The starting design is an antibody Fv modelled against a VRR-NUC domain-containing protein from Caudoviricetes.

Target sequence: MLEASIEKYLIGVVKKYQGISLKLVPFGLKGIPDRLIVLPGPRIIFCELKRPEGGRYSPHQIEWRRRLTALGCEWAGVKTKAEVDALIGGTPNEQ

Starting design: VH: QVQLQQSGADLVRPGASVKLSCTASGFNLRFHDMHWVKQRPEQGLEWIGRIKAGDGEAKYAPKFQDKATLTADTSSNTAYLQLSSLTSEDTAVYYCGRDLQIDSWGQGTTLTVSS VL: DIVMTQSQKLMSTSVGDRVSITCKASQIVKTNLAWYQQKPGQSPKPLIYLASNRDTGVPDRFTGSGSGTDFTLTINNVQSDDLADYFCLQDDSDPSTFGAGTKLELK

Binder residues carry H: or L: for the heavy or light chain and are numbered sequentially along each; target residues have no prefix. CDR-H3 and the light chain meet the loop around Arg56 and the helix bearing Glu63, Arg65 and Arg66. H:Phe31 rests on a hydrophobic patch, while CDR-H2 faces mixed charges. All structures, and every gain, loss or lack of change described here, are computed rather than measured.

## Design 1

H:K52R replaces a lysine lying against the like-charged Arg51. Predicted affinity is higher, and the substitution is kept. The arginine still touches Arg51 but adds a salt bridge to Glu83 and a hydrogen bond to the Gly77 backbone. Its broad guanidinium group can engage several acceptors, which probably explains the gain.

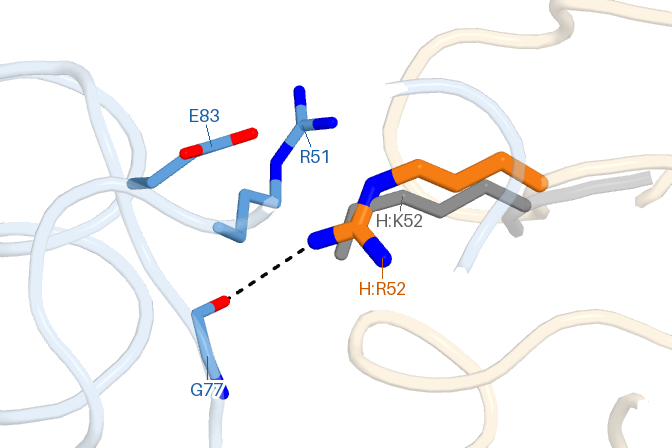
H:K52R near Arg51, Gly77 and Glu83, with the old side chain gray, the new one orange and target residues blue. Throughout, dashed lines are the polar contacts of just the one model drawn; the discussion ignores those that don't recur across predictions.

## Design 2

H:L100Q changes a CDR-H3 leucine that touches Arg56 and bonds through its backbone to Arg65. Predicted affinity is essentially unchanged, so leucine stays. Glutamine reaches Ile62 and hydrogen-bonds to the Tyr57 backbone, but the pose shifts, and losses elsewhere may offset these additions.

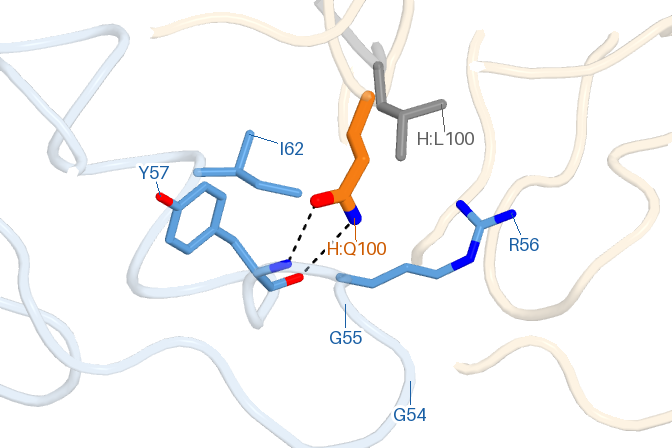
H:L100Q beside Arg56, Tyr57 and Ile62.

## Design 3

H:D99N/L:N53K alters an aspartate paired with Arg65 and a CDR-L2 asparagine that grazes Glu63. The pair is computed to be favorable and is carried forward. H:Asn99 stays against Arg65 without the salt bridge, while L:Lys53 forms one with Glu63. The new charge pair may outweigh the old, although neither substitution is tested alone.

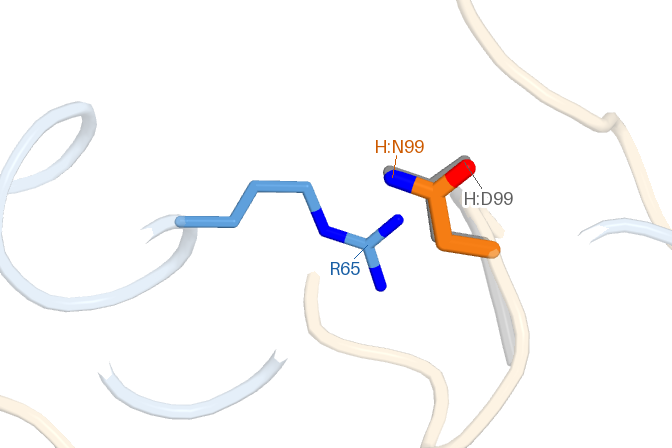
H:D99N beside Arg65.

## Design 4

H:H32W/H:N99D/H:L100T changes residues touching Trp75, Arg65 and Arg56, respectively. The calculation disfavors the set. Tryptophan spreads across Arg65, Thr69 and Trp75, and aspartate regains its salt bridge, but threonine makes only glancing contact. Lost leucine packing or the bulk of tryptophan could be responsible.

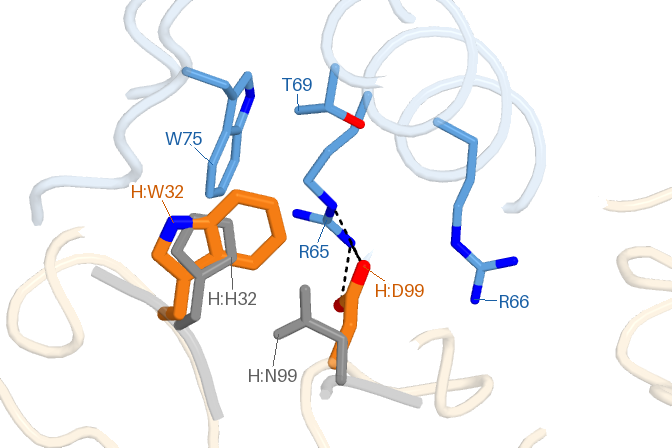
H:H32W/H:N99D with Arg65, Thr69 and Trp75.

## Design 5

H:G26N/H:H32K/H:R50G replaces a glycine near the target's C-terminus, the histidine on Trp75 and an arginine near Arg56. Predicted affinity is far lower. The pose shifts, lysine only brushes Trp75, and H:Gly50 has no lasting contact. Removing both ring packing and a large side chain may leave the heavy chain poorly seated.

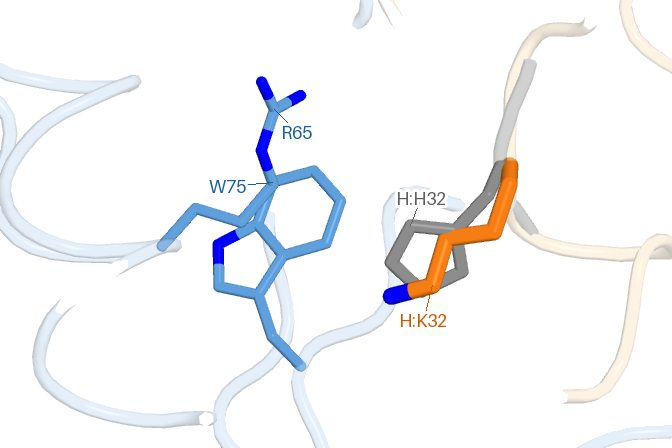
H:H32K near Arg65 and Trp75.

## Design 6

H:N99D/L:D55N changes the asparagine against Arg65 and the aspartate paired with Arg66. This is predicted to destabilize the complex greatly. The Arg65 salt bridge returns, while that to Arg66 becomes a hydrogen bond, suggesting that negative charge is worth more at L:55 than at H:99.

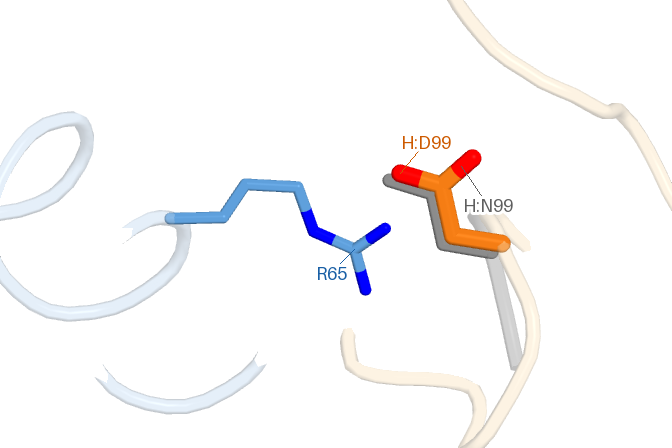
H:N99D beside Arg65.

## Design 7

H:F31M/H:D55E replaces the ring covering Ala76, Val78, Glu83, Ala86 and Leu87, along with an aspartate paired with Arg51. Predicted affinity is lower. Methionine misses Val78 and glutamate loses the salt bridge, so similar chemistry apparently cannot make up for a different shape.

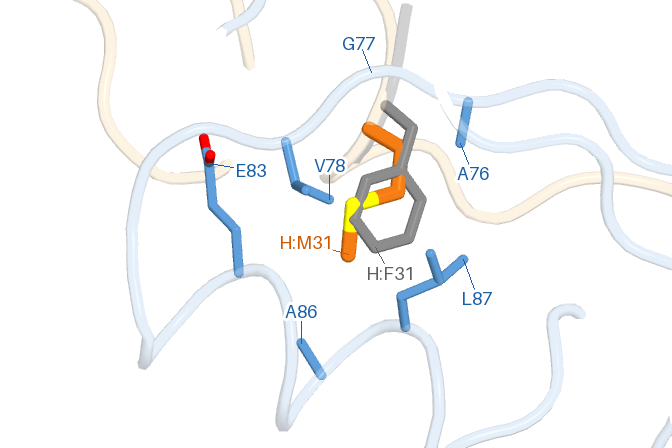
H:F31M among Ala76, Val78, Ala86 and Leu87.

## Design 8

H:R52E/H:Q101L/L:K53L changes the partners of Glu83 and Glu63, plus a glutamine whose backbone bonds to Arg66. The calculation strongly disfavors it. H:Glu52 turns to Lys50 and Lys79, H:Leu101 adds contact with Ile62, and L:Leu53 touches Glu63 without a complementary charge. Losing the bridges to both target glutamates is the likely cost.

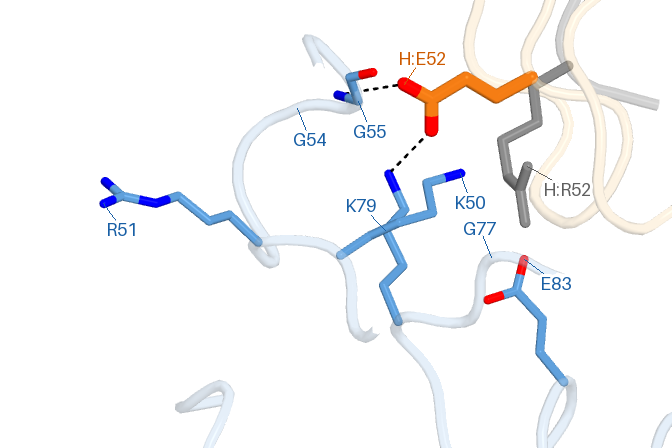
H:R52E with Lys50, Gly77, Lys79 and Glu83.

## Design 9

H:L100Q again replaces the leucine against Arg56, now starting from Design 3. Here it is computed to be unfavorable. Glutamine again reaches Ile62 and the Tyr57 backbone, while H:Asp55 trades Arg51 for Lys79 and L:Tyr49 leaves Glu63. These contacts do not clearly explain the decline.

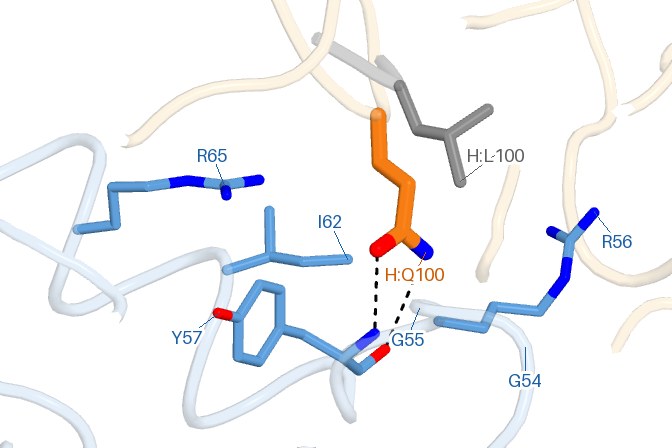
H:L100Q near Arg56, Tyr57, Ile62 and Arg65.

## Design 10

H:N28T/H:R30H/H:H32Y alters CDR-H1 residues touching Asn93, Ala86 and Trp75, respectively. Predicted affinity is much lower. The Ala86 and Trp75 contacts persist, but both H:28 and the framework residue H:Asn77 lose Asn93. Release of the target's tail may contribute, as may a poorer fit of tyrosine.

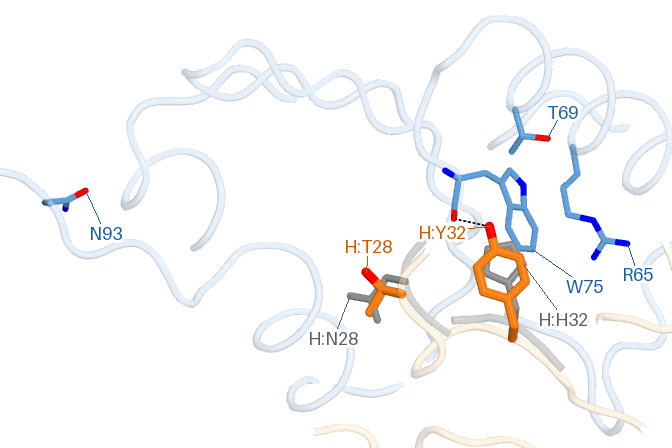
H:N28T/H:H32Y with Trp75 and Asn93.

## Design 11

H:D33E/H:L100Q/H:Q101L changes an aspartate skimming Gly54 and Gly55, the leucine on Arg56 and the glutamine whose backbone meets Arg66. The combination is predicted to stabilize the complex and becomes the best design so far. The longer H:Glu33 forms a salt bridge with Arg65, H:Gln100 bonds to the Tyr57 backbone, and H:Leu101 preserves the Arg66 bond. Since H:L100Q alone brings no gain, the new bridge is a plausible contributor, though it is not isolated.

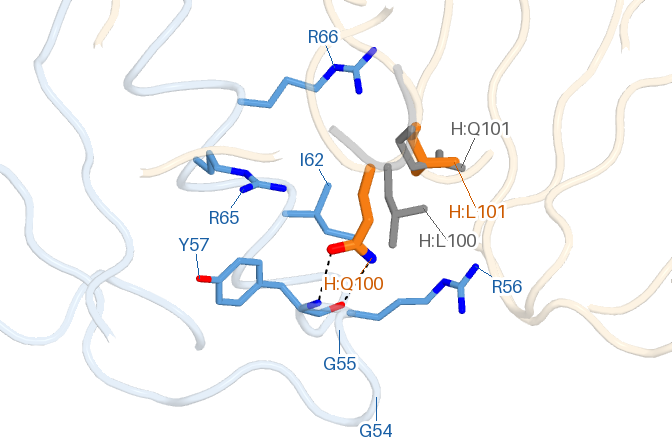
H:L100Q/H:Q101L with Arg56, Tyr57, Ile62 and Arg66.

## Design 12

L:D94M removes a CDR-L3 aspartate paired with Arg56. The substitution is computed to be unfavorable. Methionine finds no stable partner, consistent with this site needing charge rather than hydrophobic surface.

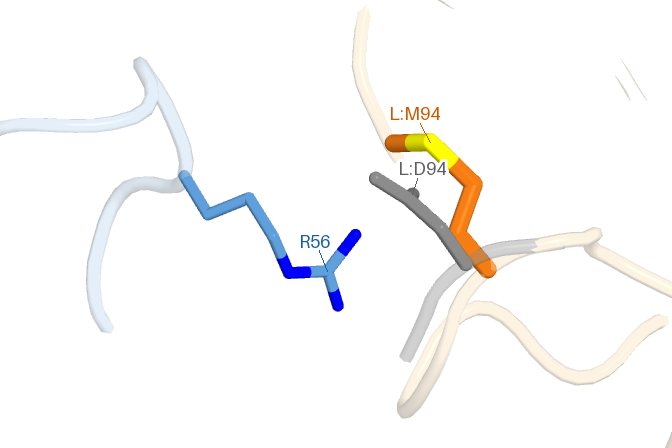
L:D94M near Arg56.

## Design 13

H:R30T/L:N32Y replaces an arginine against Ala86 and an asparagine at the edge of Pro59 and Ile62. The computed effect is neutral, and neither is kept. Tyrosine settles against both helix residues while threonine loses Ala86, so the changes may cancel.

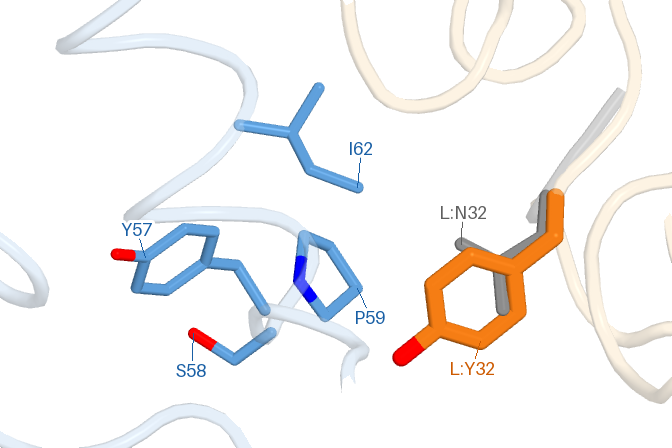
L:N32Y beside Pro59 and Ile62.

## Design 14

H:R50L removes an arginine that hydrogen-bonds to the Gly54 backbone but lies near the like-charged Arg56. Predicted affinity is lower. Leucine makes no persistent contact, and although H:Lys59 takes over Gly54, H:Arg52 loses Gly77 and Lys79. H:Arg50 may help position CDR-H2 despite the nearby charge.

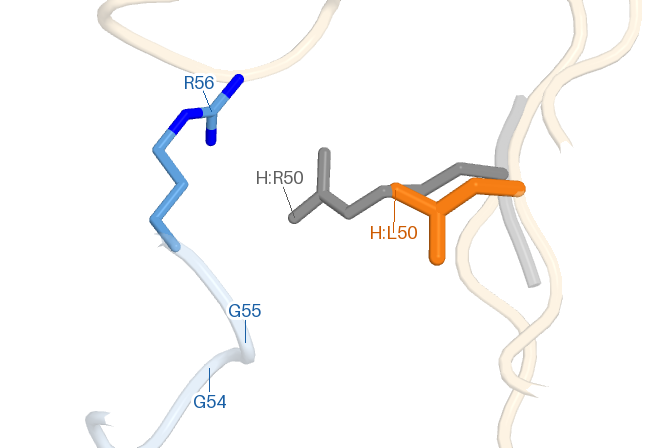
H:R50L near Gly54, Gly55 and Arg56.

## Design 15

H:R30T/L:N32Y/L:D92Y repeats the substitutions facing Ala86, Pro59 and Ile62, and also replaces an aspartate grazing Arg56. Predicted affinity stays about level, so Design 11 is retained. The earlier packing trade recurs, and L:Tyr92 bonds to Arg56 through its backbone, an interaction that needs no aromatic ring.

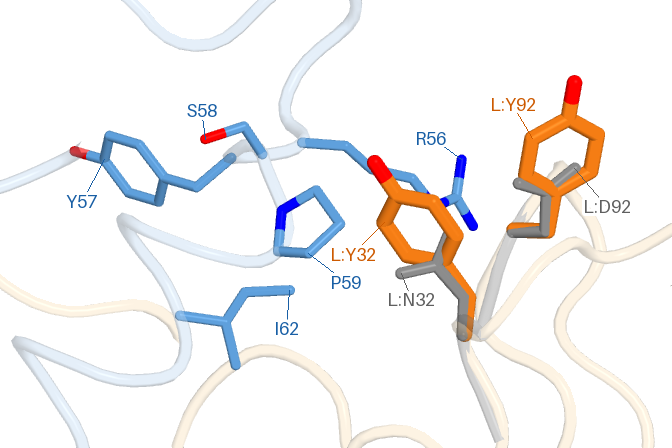
L:N32Y/L:D92Y with Arg56, Pro59 and Ile62.

## Design 16

H:N99G/H:Q100A shortens the asparagine bonded to Arg65 and the glutamine contacting Arg56, Tyr57 and Ile62. The pair is strongly disfavored by the calculation. Glycine scarcely reaches Arg65, and alanine keeps Ile62 and gains a backbone bond to Arg66 but loses Arg56 and Tyr57. Missing side-chain hydrogen bonds and a looser loop are plausible causes.

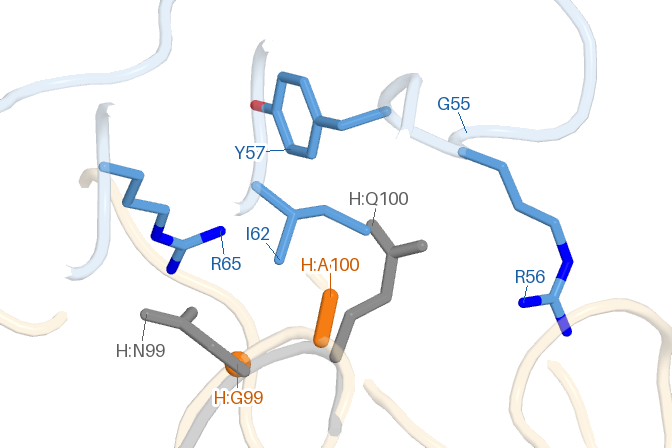
H:N99G/H:Q100A with Arg56, Tyr57, Ile62 and Arg65.

## Design 17

H:R50I/H:R98L replaces the arginine bonded to Gly54 and another that lightly touches Thr69. This is predicted to destabilize the complex. Neither new side chain holds the target, and Arg65 loses its bonds to H:Glu33 and H:Asn99. Like leucine, isoleucine cannot donate a side-chain hydrogen bond to Gly54, which may explain part of the loss.

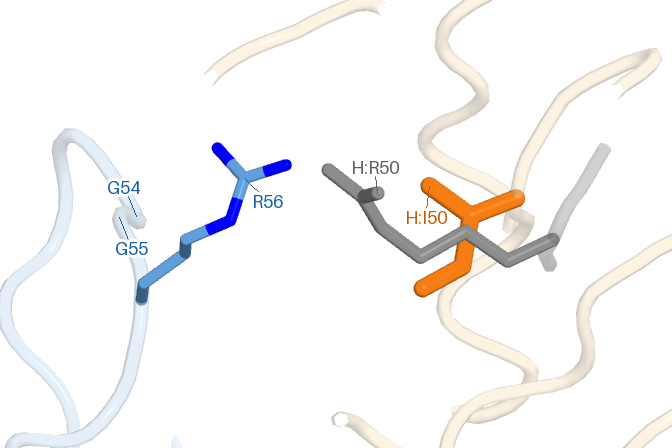
H:R50I near Gly54, Gly55 and Arg56.

## The final design

Design 11 is the best overall, with far higher predicted affinity than the start. It carries H:D33E/H:K52R/H:D99N/H:L100Q/H:Q101L/L:N53K.

Final sequence: VH: QVQLQQSGADLVRPGASVKLSCTASGFNLRFHEMHWVKQRPEQGLEWIGRIRAGDGEAKYAPKFQDKATLTADTSSNTAYLQLSSLTSEDTAVYYCGRNQLIDSWGQGTTLTVSS VL: DIVMTQSQKLMSTSVGDRVSITCKASQIVKTNLAWYQQKPGQSPKPLIYLASKRDTGVPDRFTGSGSGTDFTLTINNVQSDDLADYFCLQDDSDPSTFGAGTKLELK

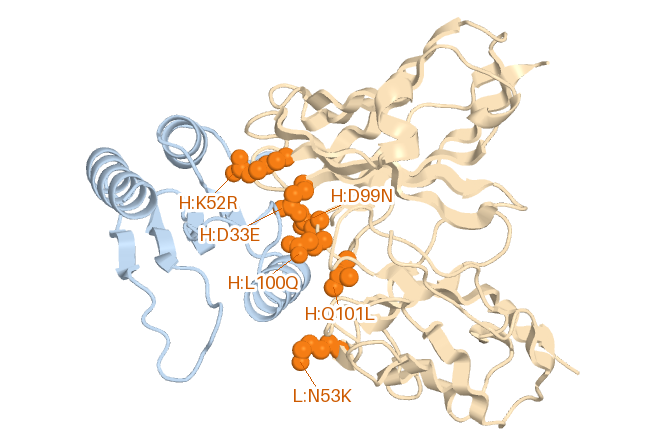
The final complex, with the target pale blue, the binder pale orange and side chains that differ from the start as orange spheres.

The predictions favor a binder that matches this target's charges site by site: acids at H:33, L:55 and L:94 for Arg65, Arg66 and Arg56, arginine at H:52 for Glu83, and lysine at L:53 for Glu63. They also favor hydrogen-bonding side chains, with H:Arg50 at Gly54, H:Asn99 at Arg65 and, when accompanied by H:Glu33 and H:Leu101, H:Gln100 at Tyr57. Ring packing comes from H:Phe31 on the patch around Val78 and H:His32 on Trp75. The preferences at H:50, H:52 and L:94 rest on single substitutions, while most others are inferred from combinations.

The calculations argue against replacing charged contacts with hydrophobic side chains, trimming H:99 and H:100, or exchanging the rings at H:31 and H:32. A nearby like charge is not reason enough to remove a residue that also hydrogen-bonds to the target's backbone.